# Nanobody substitutions against the rRNA methyltransferase TlyA

The target was 16S/23S rRNA (cytidine-2'-O)-methyltransferase TlyA from Alphaproteobacteria.

Target sequence: MAAAKLKIRLDELLVERGLAESRNQAKSFILAGNVFSNENRLEKVGKIVDYDVPLVIKGKDHVWVSRGGVKIDYAISYFGFDIGERVCLDLGASTGGFTHVLIERGAKKVYAVDVGYGQLDWKIRNSAEVIVLERTNARFLTSTEIPEPISFLCCDASFISLTKILPNSMGLVDSGGILLALVKPQFELDKKLVGKNGIIKDSSKHQLVCEKIYDWLDSFPNWSPIGIIESPIKGAKGNTEFFIAASKL

Starting nanobody, numbered sequentially along the chain: QVQLVESGGGLVQAGGSLRLSCAASGSFSIIFTMGWYRQAPGKQRELVAAITFNGKTNYADSVKGRFTISRGNAKNTVYLQMNSLSVEDTAVYYCAAALYFSRFRLAREDFFDYWGQGTQVTVSS

Co-folded model of the target and the binder:
């Protein structure tokens, strides 16, 4: 199903974009009349739509383009960060939940980085504040892609350790800048310690990961960890996640 | 939601020792910080000791060298060993817990979101 297959079932697309957690949930949203493209309600579960069609779920329990927005909005409030007028870098932008929150909180500019293509919600992609960097591997970012200092760096990456994805981007952050990254224990532990379905329920393993990431971040002479909190909601498979925050000296 | 239950309080003679325990239960993954506060009649509640999930401790100056805070193996229980007690240590002792970790805020009362009901410690002269 290459780019020539620019069409897909609506229920499948909702899951692929992270707007629904399952095809059953996607069907529920569609049948409830909560799925829209621009101002047009999409009511047919099996409707074939363009892969890049704008989609929004109205009447859900949050206003963000994805659940990622719920996670970072909580963390920004908890730590008391002011996003206003900051130049932000969003690693693993996906549908744009983190980027959406940053825009709503007054970011001057958001670099939305993703290794994929076409994932970013249409309204986020077309926002004046957003610079889209698709097909871009965050591990290897340089000033070529990000030609100005960053003052707020956030990360919601999967299938990779923070210790691998963050260092180059941390180098792009100006003095006084903030890091706020999602710690996903299932991607920080050796595979042998992760359950067969990729879910870590053991709180001692959660503690081990949080200590590992905290100590790793503290080892940078120009970074100072601020704190760690549990994310207010679980990840897509029910994994417990955490936010770590730090400031650059 | 975190529920904290203290035990080990009571009456003790000056110069004696007590060991307080606090067990946490409820809906949580990690309790990042636990601590003990105390409040004597007519005084403000004050920090006695705190300990983080990675073992860093903080003590009030008035108890350094006399009191020791520690956590149990599962990190959901905290203990306060109180030695060389004096009448000035008489207070209600409260267990406190936070689902938040920060080195810079260990001593601040507003850091802790969950509190026990307290256990009375009375030191007789």
């Amino acid at each position: 199903m290459a780019a020539a297959k620019l069409k897909i079932r609506l229920d499948e697309l909702l899951v692929e974009r992270g707007l629904a957690e399952s095809r059953n949930q996607a069907k529920s949203f569609i049948l409830a009349g909560n799925v829209f493209s621009n101002e047009n309600r999409l009511e047919k579960v099996g409707k074939i739509v363009d892969y890049d069609v704008p989609l929004v779920i109205k009447g859900k329990d949050h206003v963000w383009v994805s659940r990622g927005g719920v996670k970072i909005d909580y963390a920004i409030s908890y730590f008391g960060f002011d996003i206003g007028e900051r130049v932000c870098l969003d690693l693993g932008a996906s549908t744009g939940g983190f980027t959406h929150v940053l825009i709503e909180r007054g970011a001057k500019k958001v670099y939305a980085v993703d290794v994929g293509y076409g994932q970013l919600d249409w309204k986020i992609r077309n926002s004046a504040e957003v610079i889209v960097l698709e097909r871009t591997n965050a591990r290897f970012l340089t000033s070529t892609e990000i030609p100005e200092p960053i003052s707020f760096l956030c990360c919601d990456a999967s299938f990779i350790s923070l210790t691998k994805i963050l260092p180059n981007s941390m180098g792009l952050v100006d003095s006084g800048g903030i890091l706020l990254a999602l710690v996903k224990p299932q991607f920080e532990l050796d595979k042998k310690l992760v359950g067969k379905n990729g879910i870590i329920k053991d709180s001692s393993k959660h503690q081990l990961v949080c200590e590992k990431i905290y100590d790793w971040l503290d080892s940078f002479p120009n970074w100072s960890p601020i704190g760690i909190i549990e994310s207010p909601i679980k990840g897509a498979k029910g994994n417990t996640e955490f936010f770590i925050a730090a400031s650059k000296l | 939601q975190v529920q904290l239950v203290e035990s080990g309080g009571g009456l003790v003679q000056a110069g004696g020792s007590l060991r307080l325990s606090c067990a946490a239960s409820g809906s949580f993954s990690i309790i990042f910080t636990m601590g003990w506060y105390r409040q004597a009649p007519g005084k403000q509640r004050e920090l006695v000791a705190a300990i983080t999930f990675n073992g860093k401790t903080n003590y009030a100056d008035s108890v350094k060298g006399r009191f020791t805070i520690s956590r149990g193996n599962a990190k959901n229980t905290v203990y306060l060993q109180m030695n060389s007690l004096s009448v000035e240590d008489t207070a209600v002792y409260y267990c406190a817990a936070a689902l938040y970790f920060s080195r810079f805020r260990l001593a601040r009362e507003d850091f802790f979101d969950y509190w026990g009901q307290g256990t009375q410690v009375t030191v007789s002269s």

All structures here were computed, so every effect on binding is a prediction, not a measurement.

## Design 1: S29R + Y100F

The binder's Ser29, in CDR1, became arginine, and its Tyr100, in CDR3, became phenylalanine. The serine had hydrogen-bonded to target His206, while the tyrosine had rested against target Tyr78, Phe79 and Ile229.

The pair was predicted to be damaging relative to the starting nanobody. No reliable binding pose emerged, so the added bulk and charge could not be separated from the missing hydroxyl as a cause.

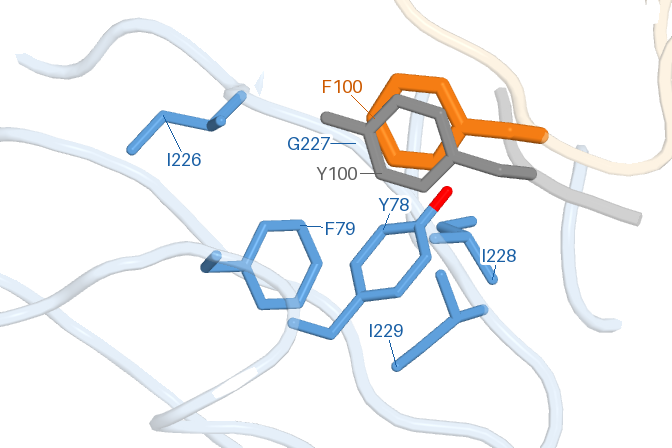
Y100F, with the old side chain in gray, the new in orange, and target Tyr78, Phe79 and Ile226 to Ile229 in blue. Throughout, dashed lines are the polar contacts of just the one model drawn; the description keeps to bonds found in a majority of the models.

## Design 2: S29M + S102Y

Methionine replaced binder Ser29, the partner of target His206. Tyrosine replaced CDR3 Ser102, which had hydrogen-bonded to the target backbone at Ile226.

The result was a large predicted loss against the start. The binder could not be placed with confidence, perhaps because one or both serines occupied spaces too tight for a larger residue.

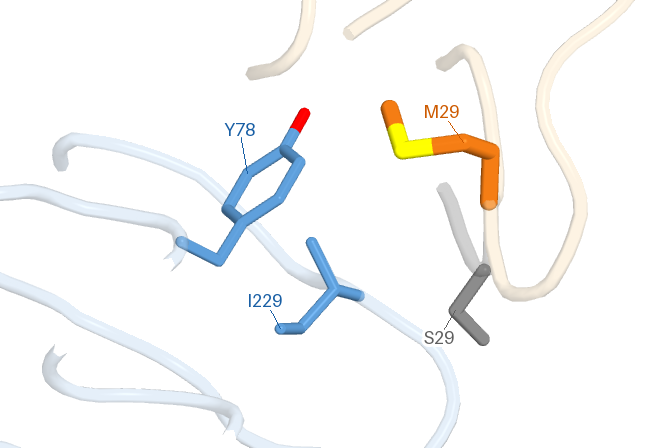
S29M, with the old binder laid onto the new pose, shown with target Tyr78 and Ile229.

## Design 3: S29F + F101Y

Binder Ser29 became phenylalanine, which has no hydroxyl to offer target His206, and CDR3 Phe101 became tyrosine. Phe101 had leaned on target Tyr214 and shared a main-chain hydrogen bond with target Ile228.

The calculation strongly disfavored this pair, and the start remained the best design so far. Again the pose was uncertain. Every design that enlarged Ser29 had fared poorly, suggesting a need for a small residue, although each carried a second substitution.

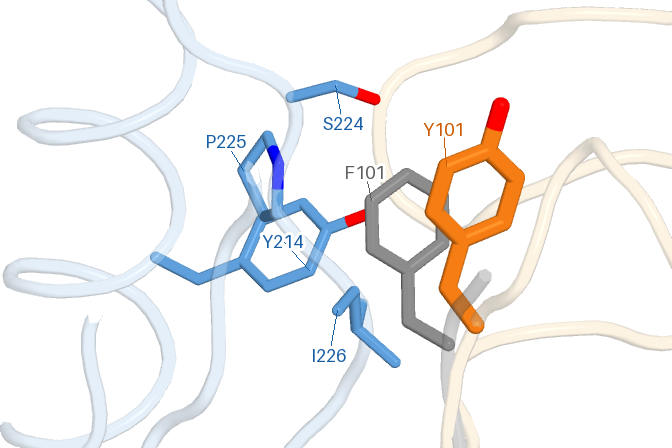
F101Y, with the old binder laid onto the new pose, near target Tyr214, Ser224, Pro225 and Ile226.

## Design 4: L99H

Histidine replaced binder Leu99, a CDR3 residue that had only grazed target Ile228, Ile229 and Glu230.

This substitution was expected to reduce affinity and was dropped. With no dependable pose, contacts could not explain the result; the leucine may have helped to shape its own loop.

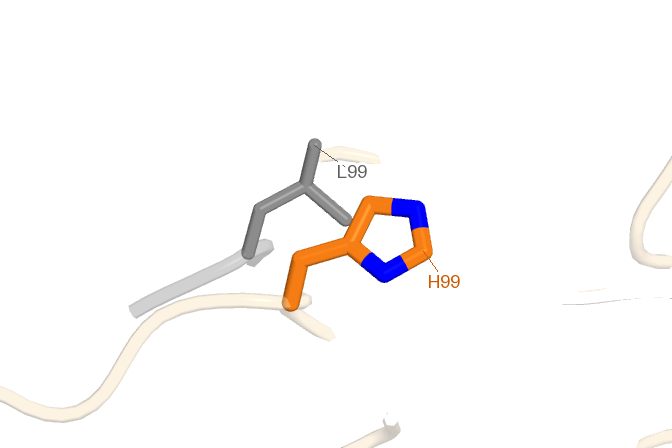
L99H, with no target residue close enough to be drawn.

## Design 5: S102D + F112Y

In the binder's CDR3, Ser102 became aspartate and Phe112 became tyrosine. The serine had bonded to the backbone of target Ile226, whereas the phenylalanine had made no lasting target contact.

The predicted effect was positive, making this the best design so far. Asp102 only brushed target Tyr78, Phe79, Ile226 and Gly227, and Tyr112 found no regular partner, but binder Arg105 gained a hydrogen bond to the backbone of target Tyr78. The loop may have settled differently, though neither substitution could be credited alone.

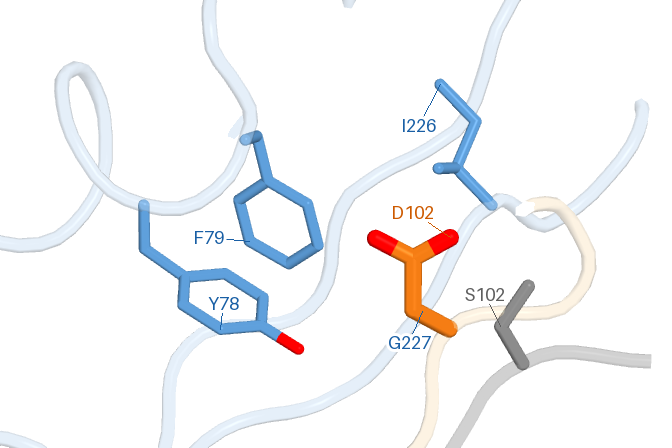
S102D beside target Tyr78, Phe79, Ile226 and Gly227.

## Design 6: F53I

With S102D + F112Y carried forward, binder Phe53 in CDR2 became isoleucine. Its ring had lain against target Cys210, Glu211, Tyr214 and Ile228, and its backbone had hydrogen-bonded to target Gln207.

The change was predicted to be severely damaging and was discarded. No convincing pose remained. Although also hydrophobic, the shorter, branched isoleucine probably could not cover the target helix as a flat ring did.

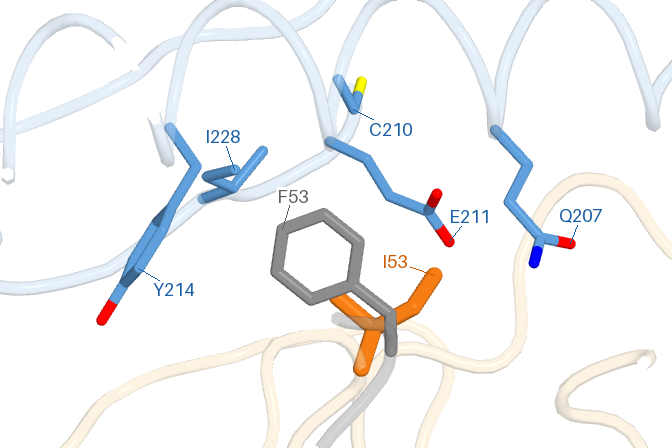
F53I among target Gln207, Cys210, Glu211, Tyr214 and Ile228.

## Design 7: R103I

Isoleucine replaced binder Arg103 in CDR3. In the best design so far, this arginine had hydrogen-bonded to target Ser224 and the backbone of target Pro225, while its main chain paired with that of target Ile226.

The substitution was predicted to be tolerated, with about no change, and was not adopted. Ile103 kept the main-chain bond and added side-chain contact with target Ile226. That nonpolar contact may have offset the lost hydrogen bonds.

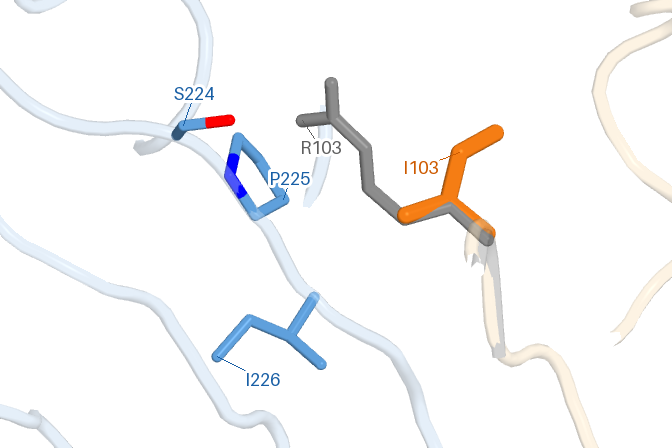
R103I alongside target Ser224, Pro225 and Ile226.

## Design 8: I30V

Binder Ile30 in CDR1, nestled against target His206, Gln207 and Phe242, was shortened to valine.

A predicted gain followed, and I30V joined the best design so far. Valine touched the same residues. Elsewhere, binder Tyr100 gained a hydrogen bond to target Lys27, and binder Asp113 formed salt bridges with target Arg9 and Lys27. Removing one carbon may have let the nanobody shift enough to engage this second surface.

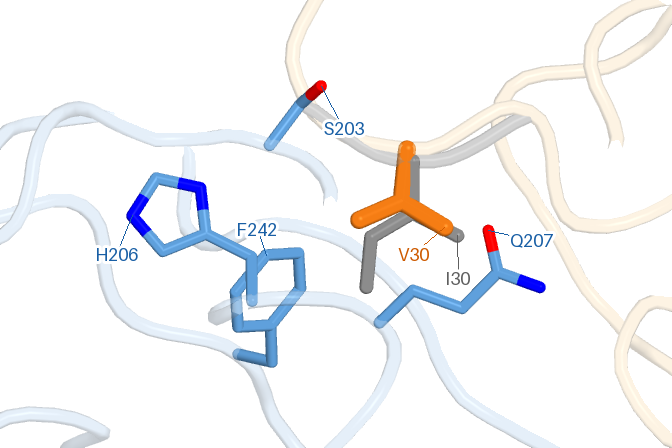
I30V, with the old binder laid onto the new pose, near target Ser203, His206, Gln207 and Phe242.

## Design 9: Y114K

Lysine replaced binder Tyr114, a CDR3 residue that had rested on target Arg23.

The predicted effect was negative, so tyrosine stayed. Lys114 made no persistent contact, and both the Asp113 salt bridges and the bond from binder Tyr100 to target Lys27 disappeared. A positive charge was probably a poor replacement for a ring beside target Arg9, Arg23 and Lys27.

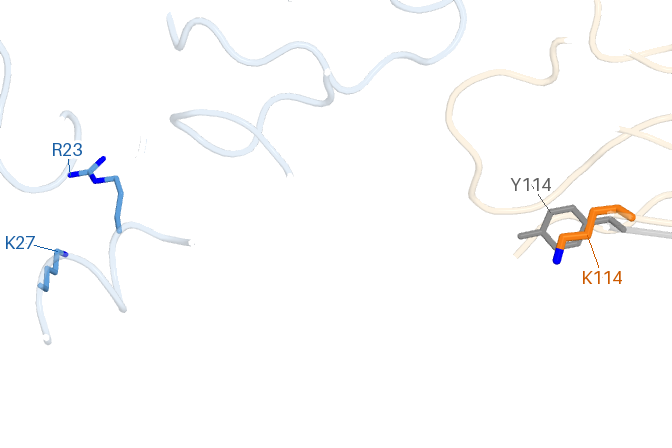
Y114K with target Arg23 and Lys27.

## Design 10: F32M + Y100W

Binder Phe32 in CDR1, which had contacted target Cys210, Ile228 and Phe242, became methionine. Binder Tyr100, which had bonded to target Lys27 and lain against it, Tyr78 and Ile229, became tryptophan.

Together they were expected to reduce affinity sharply, and neither was kept. Met32 retained the old neighbors, while Trp100 hydrogen-bonded to target Tyr78 and touched it, Phe79 and Ile229. Farther along CDR3, Arg103, Phe104 and Arg105 lost their respective contacts with target Pro225, Ile226 and Tyr78. The bulky indole may have displaced the loop, but methionine could also have contributed.

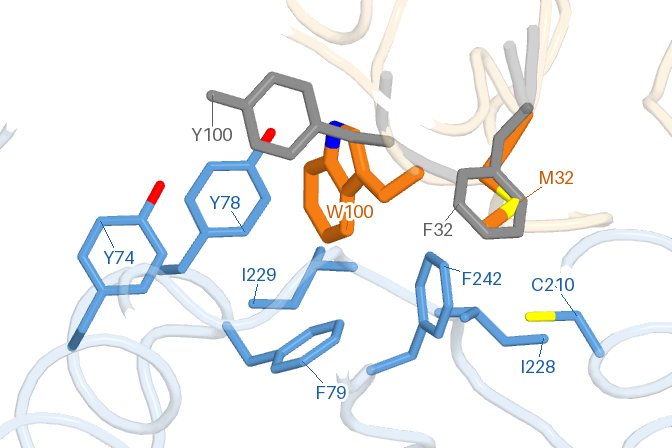
F32M + Y100W with target Tyr74, Tyr78, Phe79, Cys210, Ile228, Ile229 and Phe242.

## Design 11: Y100N

Binder Tyr100, still bonded to target Lys27 and touching target Tyr78 and Ile229, became asparagine.

This was favored by the calculation and became the best design so far. Asn100 stayed against target Tyr78 and Ile229 and formed hydrogen bonds to target Asn24 and the Glu230 backbone. Binder Leu99 now met target Arg23, binder Arg105 lay against target Tyr78, and the backbone of binder Asp110 bonded to target Arg9. A compact amide, able to donate and accept hydrogen bonds, plausibly let the loop sit closer than a ring allowed.

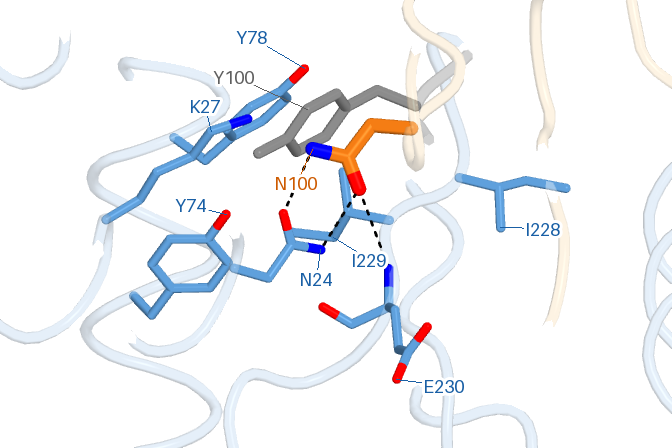
Y100N surrounded by target residues including Asn24, Lys27, Tyr78, Ile229 and Glu230.

## Design 12: R105L

Leucine replaced binder Arg105 in CDR3, which had lain along target Tyr78 and hydrogen-bonded to its backbone.

The outcome was a predicted loss, and arginine was retained. Leu105 scarcely reached that tyrosine, and binder Leu99 parted from target Arg23. The position likely needed arginine's length and hydrogen-bond donors.

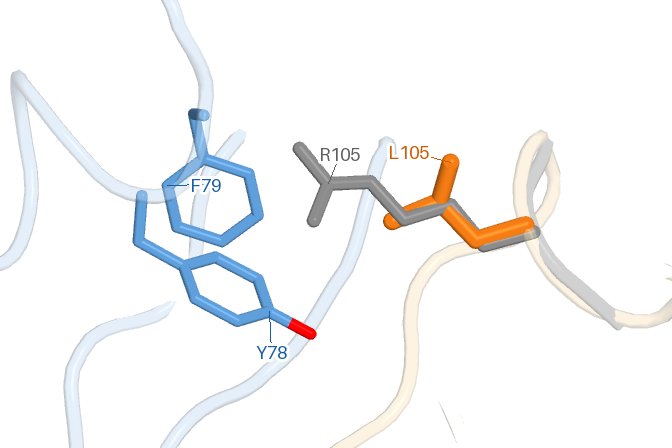
R105L next to target Tyr78 and Phe79.

## Design 13: F104S

Binder Phe104 in CDR3, which had covered target Ile226, became serine.

The calculation disfavored the substitution, and it was set aside. Ser104 had no stable partner, although binder Arg103 moved against target Ile226. Binder Leu99, Asn100 and Asp110 lost their respective contacts with target Arg23, Asn24 and Arg9, suggesting that the ring had helped position the whole loop.

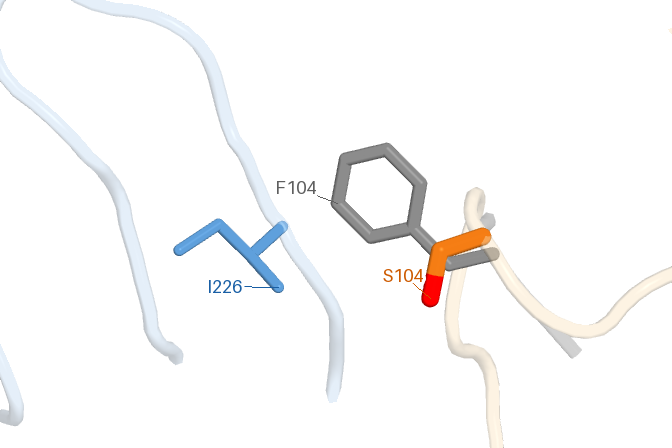
F104S beside target Ile226.

## Design 14: D102N

Binder Asp102, in only glancing contact with target Tyr78, Phe79, Ile226 and Gly227, became its neutral counterpart, asparagine.

This was expected to reduce affinity, so aspartate stayed. Asn102 skimmed the same residues, yet binder Leu99 left target Arg23, binder Asn100 lost its bond to target Asn24, and binder Arg105 no longer lay against target Tyr78. Local contacts did not explain this; the negative charge may have organized the loop, perhaps through its nearby arginines.

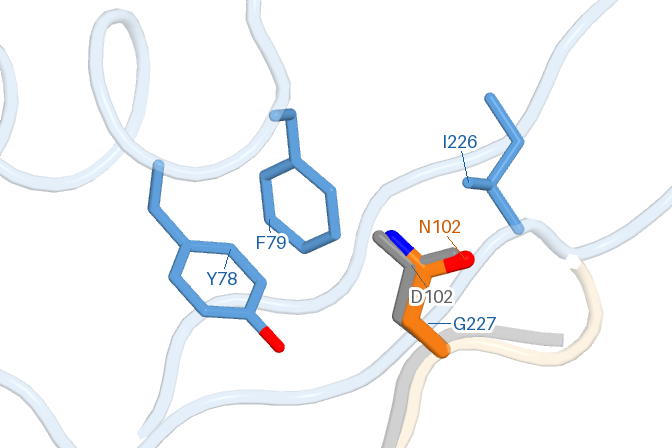
D102N near target Tyr78, Phe79, Ile226 and Gly227.

## Overall best: I30V + Y100N + S102D + F112Y

Design 11 was the best overall, with a large predicted gain over the start and a confidently modeled interface.

Final sequence: QVQLVESGGGLVQAGGSLRLSCAASGSFSVIFTMGWYRQAPGKQRELVAAITFNGKTNYADSVKGRFTISRGNAKNTVYLQMNSLSVEDTAVYYCAAALNFDRFRLAREDFYDYWGQGTQVTVSS

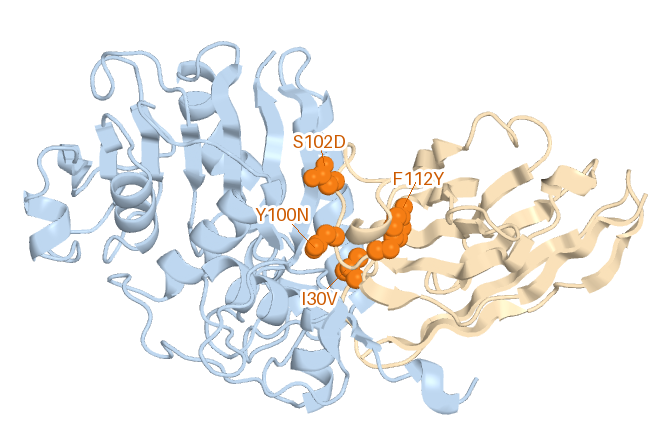
The whole final complex, with the target in pale blue, the binder in pale orange and side chains that differ from the start as orange spheres.

## What the predictions favored against TlyA

The predictions favored hydrophobic cover for the target's His206 to Tyr214 helix and neighboring Ile228 and Phe242, supplied by the binder's compact Val30 and aromatic Phe32, Phe53 and Phe101. Of these, only positions 30 and 53 were varied alone.

In CDR3, binder residues 101 and 103 paired through their backbones with the target strand at Ile228 and Ile226, and position 103 accepted arginine or isoleucine. The calculation preferred a small amide at 100, aspartate at 102, a hydrophobic ring at 104 and arginine at 105. Binder Leu99, Asp110, Asp113 and Tyr114 engaged the target's basic patch of Arg9, Arg23 and Lys27.

The predictions argued against lysine at binder position 114, histidine at 99, leucine at 105, neutralizing Asp102, or removing the rings at 53 or 104. Larger residues at 29, tyrosine at 102 and tryptophan at 100 also looked best avoided, though that evidence came only from paired substitutions.